# Shaping a minibinder against a DUF3907 protein

The surface this binder covers is a mostly helical patch on a DUF3907 domain-containing protein from Bacillales, where exposed leucines and a valine lie among acidic and basic side chains. The binder has 87 residues and meets the patch mainly with its second and third helices. None of the designs has been made or assayed, so all structures and binding effects are computed.

Target sequence: MANTIVKSQTEEVKKFLGNTVSELEAYLNETTLSGLIKEKDGDRNYYKMVLGNLRKLLVFCEEGLDACSVLLKNEPFPKPAAEKTLYRIYHQCIDEFFSPKNDAWFENSRSAYTGKNSIKFQGGVPESMKGIFDSLESEFQRIREELEYYETDYRTKMIQSK

Starting binder: SALKDAFNRLADRLEKLHPEAAKRLRGQWNRIEEVGDIEQYEGGKHIEFMAKRYIERVPEAKKDPEYQKLVKEFGEQVQKVKDKINN

A model of the two together, with the target as the first chain:
């Protein structure tokens, strides 16, 4: 119980979320809409949508980070609450990075073959904007694989347990 | 707006305690306004998280009950934005 894979996953996810929050915060602190348009003239409304979704992702990651921190302070480790938290993080953070519900961008199916360029934008975006996605992609993919159970199996287990 | 008024009180207090932190907080507020996200839960929540981090990182804010009260009041206005969307 105390040394479960779920506790190890919670520790790993906390580290991942901390790094992700730091990267997103730095990007959002450095990036303005006017700066993006100056870098590459394009669809101003689309740039706003992407920035808004990156801010949403930041907030979800901060909430997940706080939740992981609380869980890891408890003795004994609260495995059922942690599973519920990892499930939420998978769907609010991981899924939203690759394929946000509002379709601000899409997961590129070809990237599963090449291991790069996972994100397909609706249109042209500045290189600095591509850069934050490129910077985050490998760790998001690694955590997606680590938390594969929470894609569907966790929910199926809860339904079957009645 | 009530959210902007709460933000201004928070930022004004932080400026007395740590001008550089206040400058960063106001800067992020302006970036959120530029993209039109200030009336969104996530825009306000981002500011709330920044303000809370200053309680832990700025000794003067950690010791200042008024700053902490203003952070809580700002968070209440952010929650009202979320409740309005859900109603």
């Amino acid at each position: 119980m105390a040394n479960t894979i779920v506790k190890s996953q919670t520790e790993e996810v906390k580290k991942f979320l901390g790094n992700t929050v730091s990267e997103l915060e730095a990007y959002l602190n450095e990036t303005t809409l006017s700066g993006l348009i100056k870098e590459k003239d394009g669809d101003r409304n689309y740039y706003k949508m992407v920035l808004g979704n990156l801010r949403k992702l930041l907030v979800f990651c901060e909430e997940g980070l706080d939740a992981c921190s609380v869980l890891l302070k408890n003795e004994p480790f609260p495995k059922p609450a942690a599973e519920k938290t990892l499930y939420r993080i998978y769907h609010q953070c991981i899924d939203e990075f690759f394929s946000p519900k509002n379709d601000a961008w899409f997961e590129n199916s070809r990237s599963a073959y090449t291991g790069k360029n996972s994100i397909k934008f609706q249109g042209g975006v500045p290189e600095s904007m591509k850069g934050i996605f490129d910077s985050l992609e490998s760790e998001f993919q690694r955590i997606r694989e680590e938390l594969e159970y929470y894609e569907t199996d966790y929910r199926t287990k809860m339904i079957q347990s009645k | 707006s009530a959210l902007k008024d709460a933000f201004n009180r928070l930022a004004d207090r932080l400026e007395k305690l740590h001008p550089e932190a206040a400058k960063r907080l106001r800067g992020q507020w302006n970036r959120i306004e530029e993209v039109g996200d200030i009336e969104q839960y996530e825009g306000g929540k981002h500011i709330e998280f920044m303000a809370k981090r200053y309680i832990e990182r700025v000794p003067e804010a950690k010791k200042d009950p008024e700053y902490q009260k203003l952070v809580k009041e700002f968070g209440e206005q952010v929650q009202k934005v979320k409740d309005k969307i859900n109603n």

Binder helix 2 faces the target's N29, T32, K48 and L51, while helix 3 faces E25, K56, L58, V59, E62 and E63. Both reach the target's R55. Each variant is built from, and compared with, the working design, meaning the best one so far.

## 1. G27D and F49N

In the binder, G27 of helix 2 has no lasting target contact, while F49 of helix 3 rests against the target's E62 and E63. The variant is a much poorer predicted binder, and the starting design stays. No reliable binding arrangement emerges. Losing the ring's broad surface may be responsible, but so may the added aspartate.

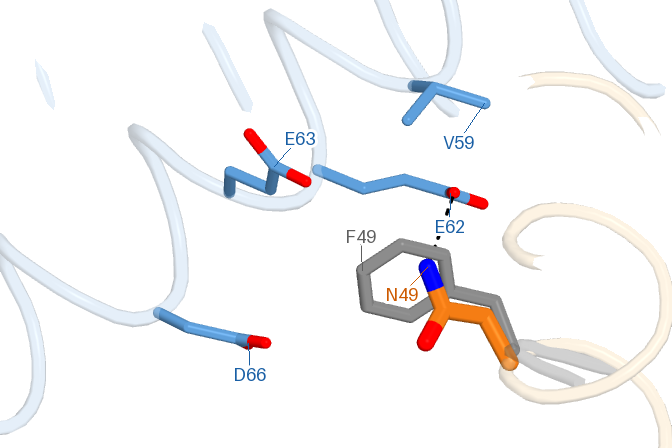
F49N near target V59, E62, E63 and D66, with the old side chain gray, the new one orange and target residues blue. Each close-up shows one of several predicted models, with close polar atoms joined by dashes; the description keeps to bonds found in a majority of the models.

## 2. V35I and E39D

Binder V35, in helix 2, touches the target's K48 and L51; E39, in the following loop, has no consistent partner. Together the replacements give a far better predicted binder, which becomes the working design.

I35 lies against target L51, and D39 has no persistent contact here. Binder M50 now meets target E25, while several hydrogen bonds disappear, including that from binder Y41 to target E63. A larger hydrocarbon side chain plausibly fits the leucine better, but neither replacement can be credited separately.

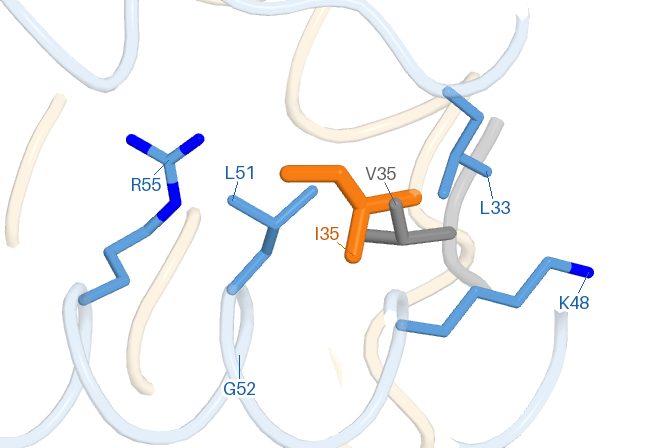
V35I among target L33, K48, L51, G52 and R55.

## 3. I32L

Binder I32, in helix 2, leans on the target's R55. With leucine there, the design is a much poorer predicted binder. L32 still touches R55, so the contacts do not explain the drop. The branching of the side chain may matter to the fit.

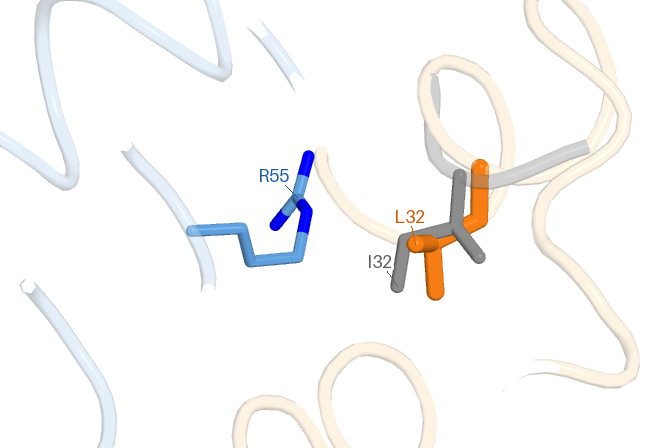
I32L beside target R55.

## 4. Q28N and R31S

Both positions are in binder helix 2. Q28 hydrogen-bonds to the target's R55 and E25 backbone and touches N29. R31 bonds to the target's N29 backbone and lies against N29 and T32. The pair yields a far poorer predicted binder.

Binder N28 now bonds to target N29, and S31 to target R55 and the L28 backbone. Binder H46 loses its bond to target E25. Shorter side chains still find partners, but perhaps cover the surface less well.

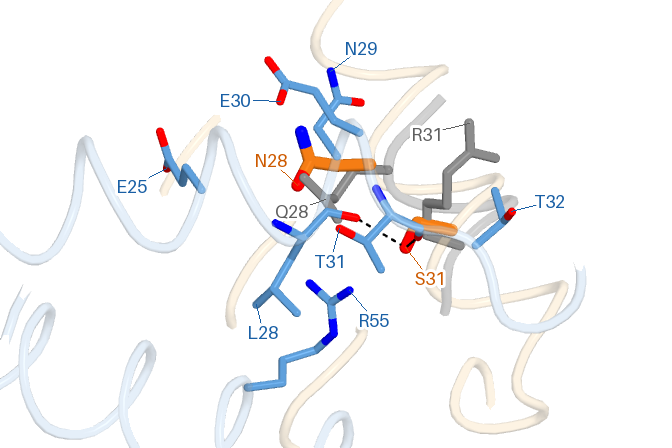
R31S and Q28N with target E25, L28, N29, E30, T31, T32 and R55.

## 5. R31K

This replacement keeps the charge of binder R31, which contacts target N29 and T32. The result is a considerably poorer predicted binder. Lysine retains the bond to the N29 backbone and touches target T31 and T32, but neither it nor binder Q28 now nestles against N29. Positive charge alone seems insufficient.

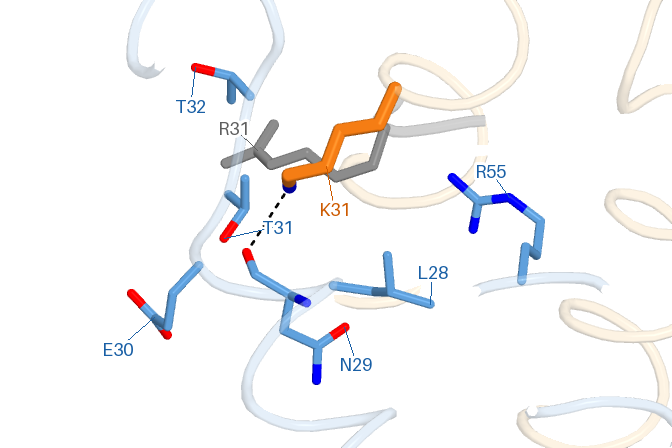
R31K with target L28, N29, E30, T31, T32 and R55.

## 6. R31Q

Here the same arginine, beside target N29 and T32, becomes a neutral amide. The variant is a comparable predicted binder, and the working design stays.

The binder shifts, with Q31 touching target T32. Binder Q28 trades its bond to target R55 for bonds to the backbone of target L28, N29 and T31, while the I35 contact with target L51 and the H46 bond to target E25 are lost. Gains may offset losses, and charge at position 31 appears dispensable.

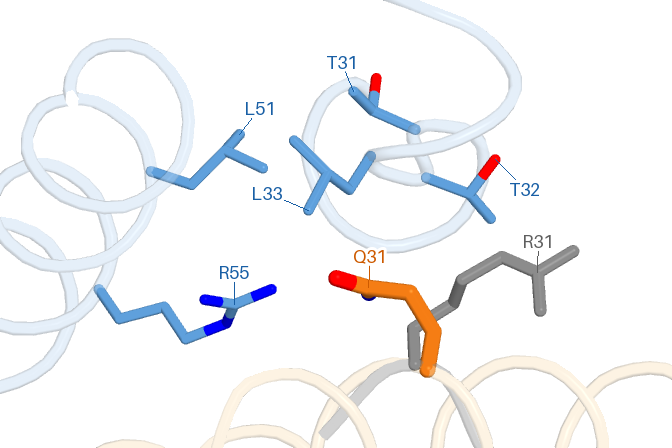
R31Q with target T31, T32, L33, L51 and R55, the old binder superimposed on the new placement.

## 7. E34H and F49K

Binder E34, in helix 2, only grazes the target's T32, L33 and K48, while F49 covers E62 and E63. This combination is a much poorer predicted binder. It has no dependable placement. Although lysine might seem a natural partner for glutamates, it may be a poor substitute for a flat ring; E34H could also contribute.

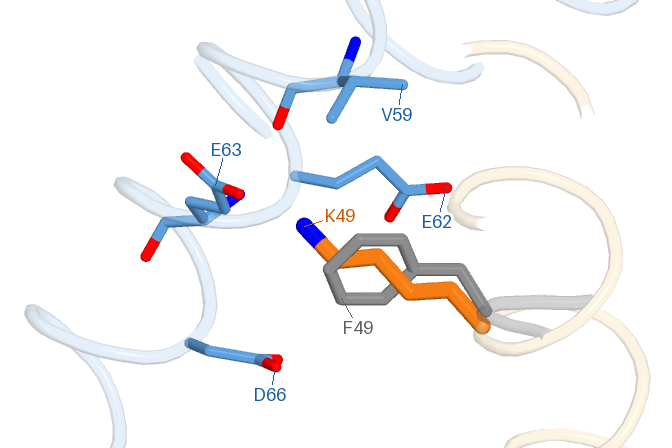
F49K near target V59, E62, E63 and D66, the variant superimposed on the earlier design's placement.

## 8. R31K and F49I

These replacements alter the binder's contacts with target N29 and T32 and with E62 and E63, respectively. A far poorer predicted binder results.

It moves to another site, where K31 pairs with target E146 but approaches the like-charged R142, and I49 meets target E148, Y149, T152 and D153. R31K alone kept the original site, suggesting that losing the phenylalanine contributes to the move.

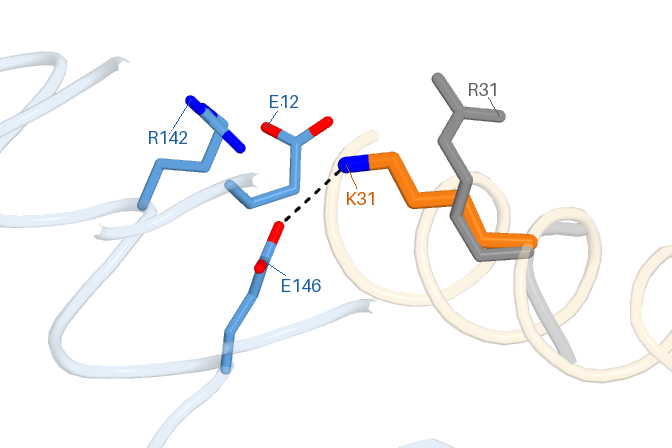
R31K near target E12, R142 and E146, the old binder superimposed on the new placement.

## 9. E42A and H46F

In binder helix 3, E42 touches the target's K56. H46 hydrogen-bonds to target E25 and R55 and sits against both, as well as L58. The variant is a substantially poorer predicted binder.

A42 still reaches K56, and F46 contacts target L28, R55 and L58, but its ring cannot make histidine's hydrogen bonds. Binder R31 also loses its packing against target N29 and T32. The missing polar ring is a plausible cause, though E42A may share the blame.

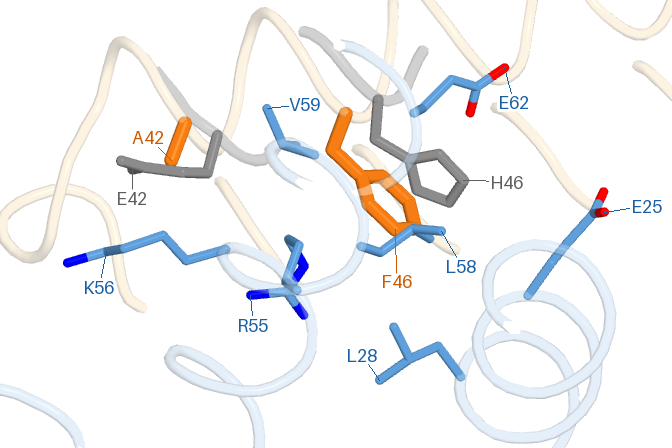
H46F and E42A with target E25, L28, R55, K56, L58, V59 and E62.

## 10. H46Y

Binder H46, lodged among target E25, R55 and L58, is now replaced on its own. Tyrosine makes a much poorer predicted binder. The binder relocates, with Y46 touching target I5, Y149 and Y150 and hydrogen-bonding to Y150. Like phenylalanine, tyrosine is bulkier than histidine and lacks its ring nitrogens, so it probably suits the original site poorly.

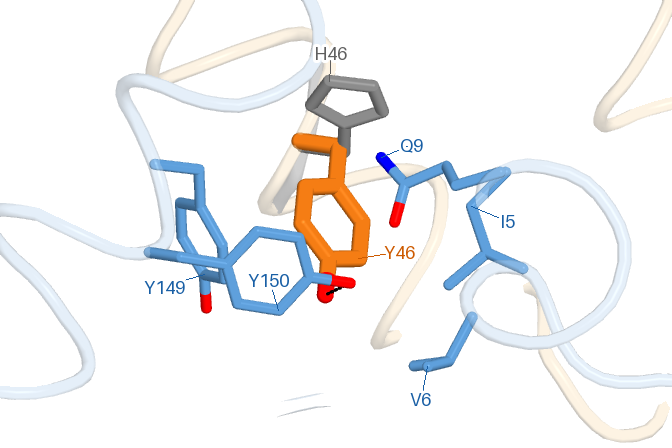
H46Y with target I5, V6, Q9, Y149 and Y150, the old binder superimposed on the new placement.

## 11. Q28E and F49N

Binder Q28 links target E25, N29 and R55, and F49 lies over target E62 and E63. Replacing both produces a far poorer predicted binder. No convincing complex is found. Glutamate cannot donate glutamine's hydrogen bond to a backbone carbonyl, but F49N again prevents a clear attribution.

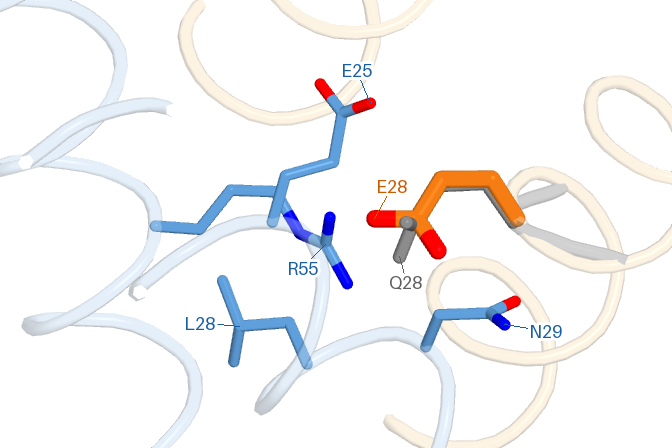
Q28E near target E25, L28, N29 and R55, the variant superimposed on the earlier design's placement.

## 12. E42Q

Binder E42 rests against the target's K56 without a salt bridge. The glutamine variant is a better predicted binder and becomes the working design. Q42 keeps the same contact, so the contacts offer no explanation. Perhaps a neutral amide is easier to shield from water than an unpaired carboxylate.

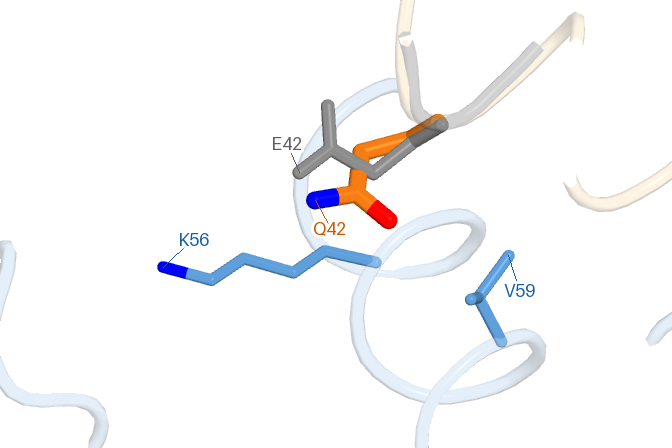
E42Q beside target K56 and V59.

## 13. G43L and R53H

In binder helix 3, G43 just brushes the target's R55, while R53 forms salt bridges with target E25 and E62. This variant is a much poorer predicted binder.

It binds elsewhere in the model, with H53 against target E148 and L43 lacking a regular partner. Short, mostly neutral histidine is unlikely to replace the salt bridges, and leucine may crowd the space that glycine left open.

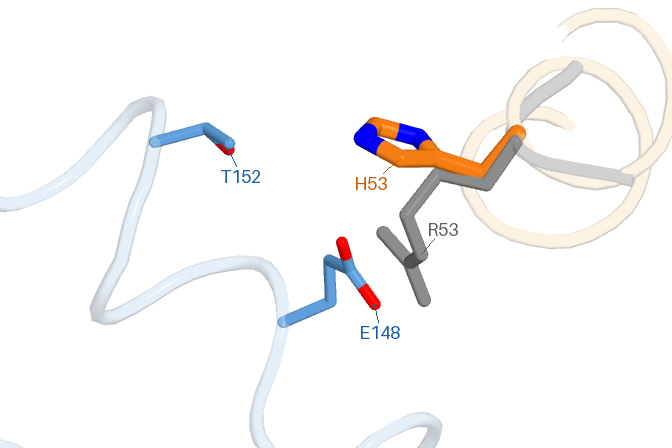
R53H near target E148 and T152, the old binder superimposed on the new placement.

## 14. I35D and Q42A

In the working design, I35 touches the target's K48 and L51, and Q42 touches K56. Changing both makes a far poorer predicted binder. A42 keeps its contact, but D35 only skims K48 and leaves L51. A carboxylate probably suits this hydrophobic spot badly, although the effect of Q42A is not isolated.

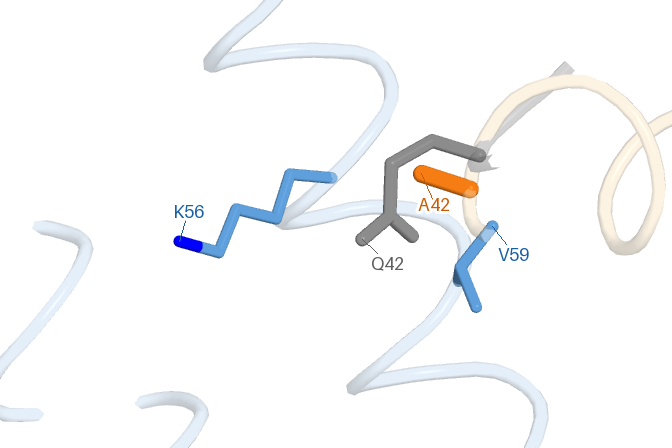
Q42A beside target K56 and V59.

## 15. R31I and F49W

Binder R31 contacts target N29 and T32, while F49 meets target E62 and E63. The outcome is a much poorer predicted binder, whose position on the target is uncertain. The isoleucine side chain cannot hydrogen-bond, and tryptophan may be too large; either could be responsible.

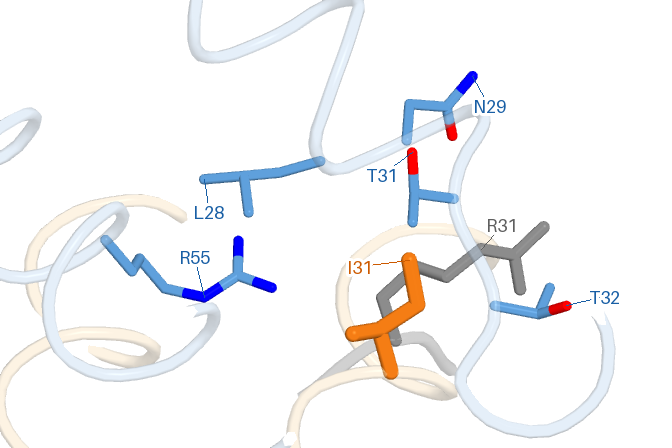
R31I near target L28, N29, T31, T32 and R55, the variant superimposed on the earlier design's placement.

## What the target wants

The best design is variant 12, carrying V35I, E39D and E42Q. It is a far better predicted binder than the start, with a confidently modelled interface in which D39 now forms a salt bridge with target R55.

Final binder: SALKDAFNRLADRLEKLHPEAAKRLRGQWNRIEEIGDIDQYQGGKHIEFMAKRYIERVPEAKKDPEYQKLVKEFGEQVQKVKDKINN

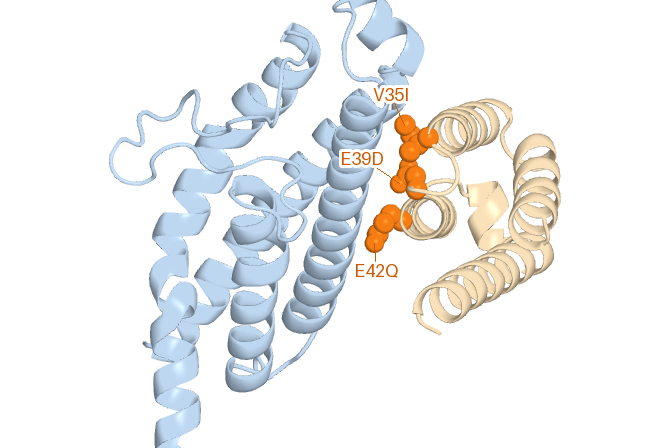
The whole final complex, with the target pale blue, the binder pale orange and side chains that differ from the start as orange spheres.

On binder helix 2, the predictions favor glutamine at 28 to link target E25, N29 and R55, and isoleucine at 32 against R55. Position 31 takes arginine or glutamine beside target T32. Isoleucine at 35, covering target K48 and L51, is favored together with aspartate at loop position 39.

On helix 3, they favor neutral glutamine at 42 against target K56, histidine at 46 bonding to E25 and R55, phenylalanine at 49 over E62 and E63, and arginine at 53 pairing with E25 and E62. Binder K45 and M50 add contacts with target V59 and E25, though neither is varied.

The clearest replacements to avoid are I32L, R31K and H46Y, each much poorer in the predictions on its own. Replacing F49 always accompanies a lost or uncertain binding site, but always alongside another change. The warnings against altering Q28 or R53, or placing an acid at 35, likewise rest on paired replacements. Across this surface, the predictions appear to reward side-chain shape and hydrogen-bond geometry as well as matching charge.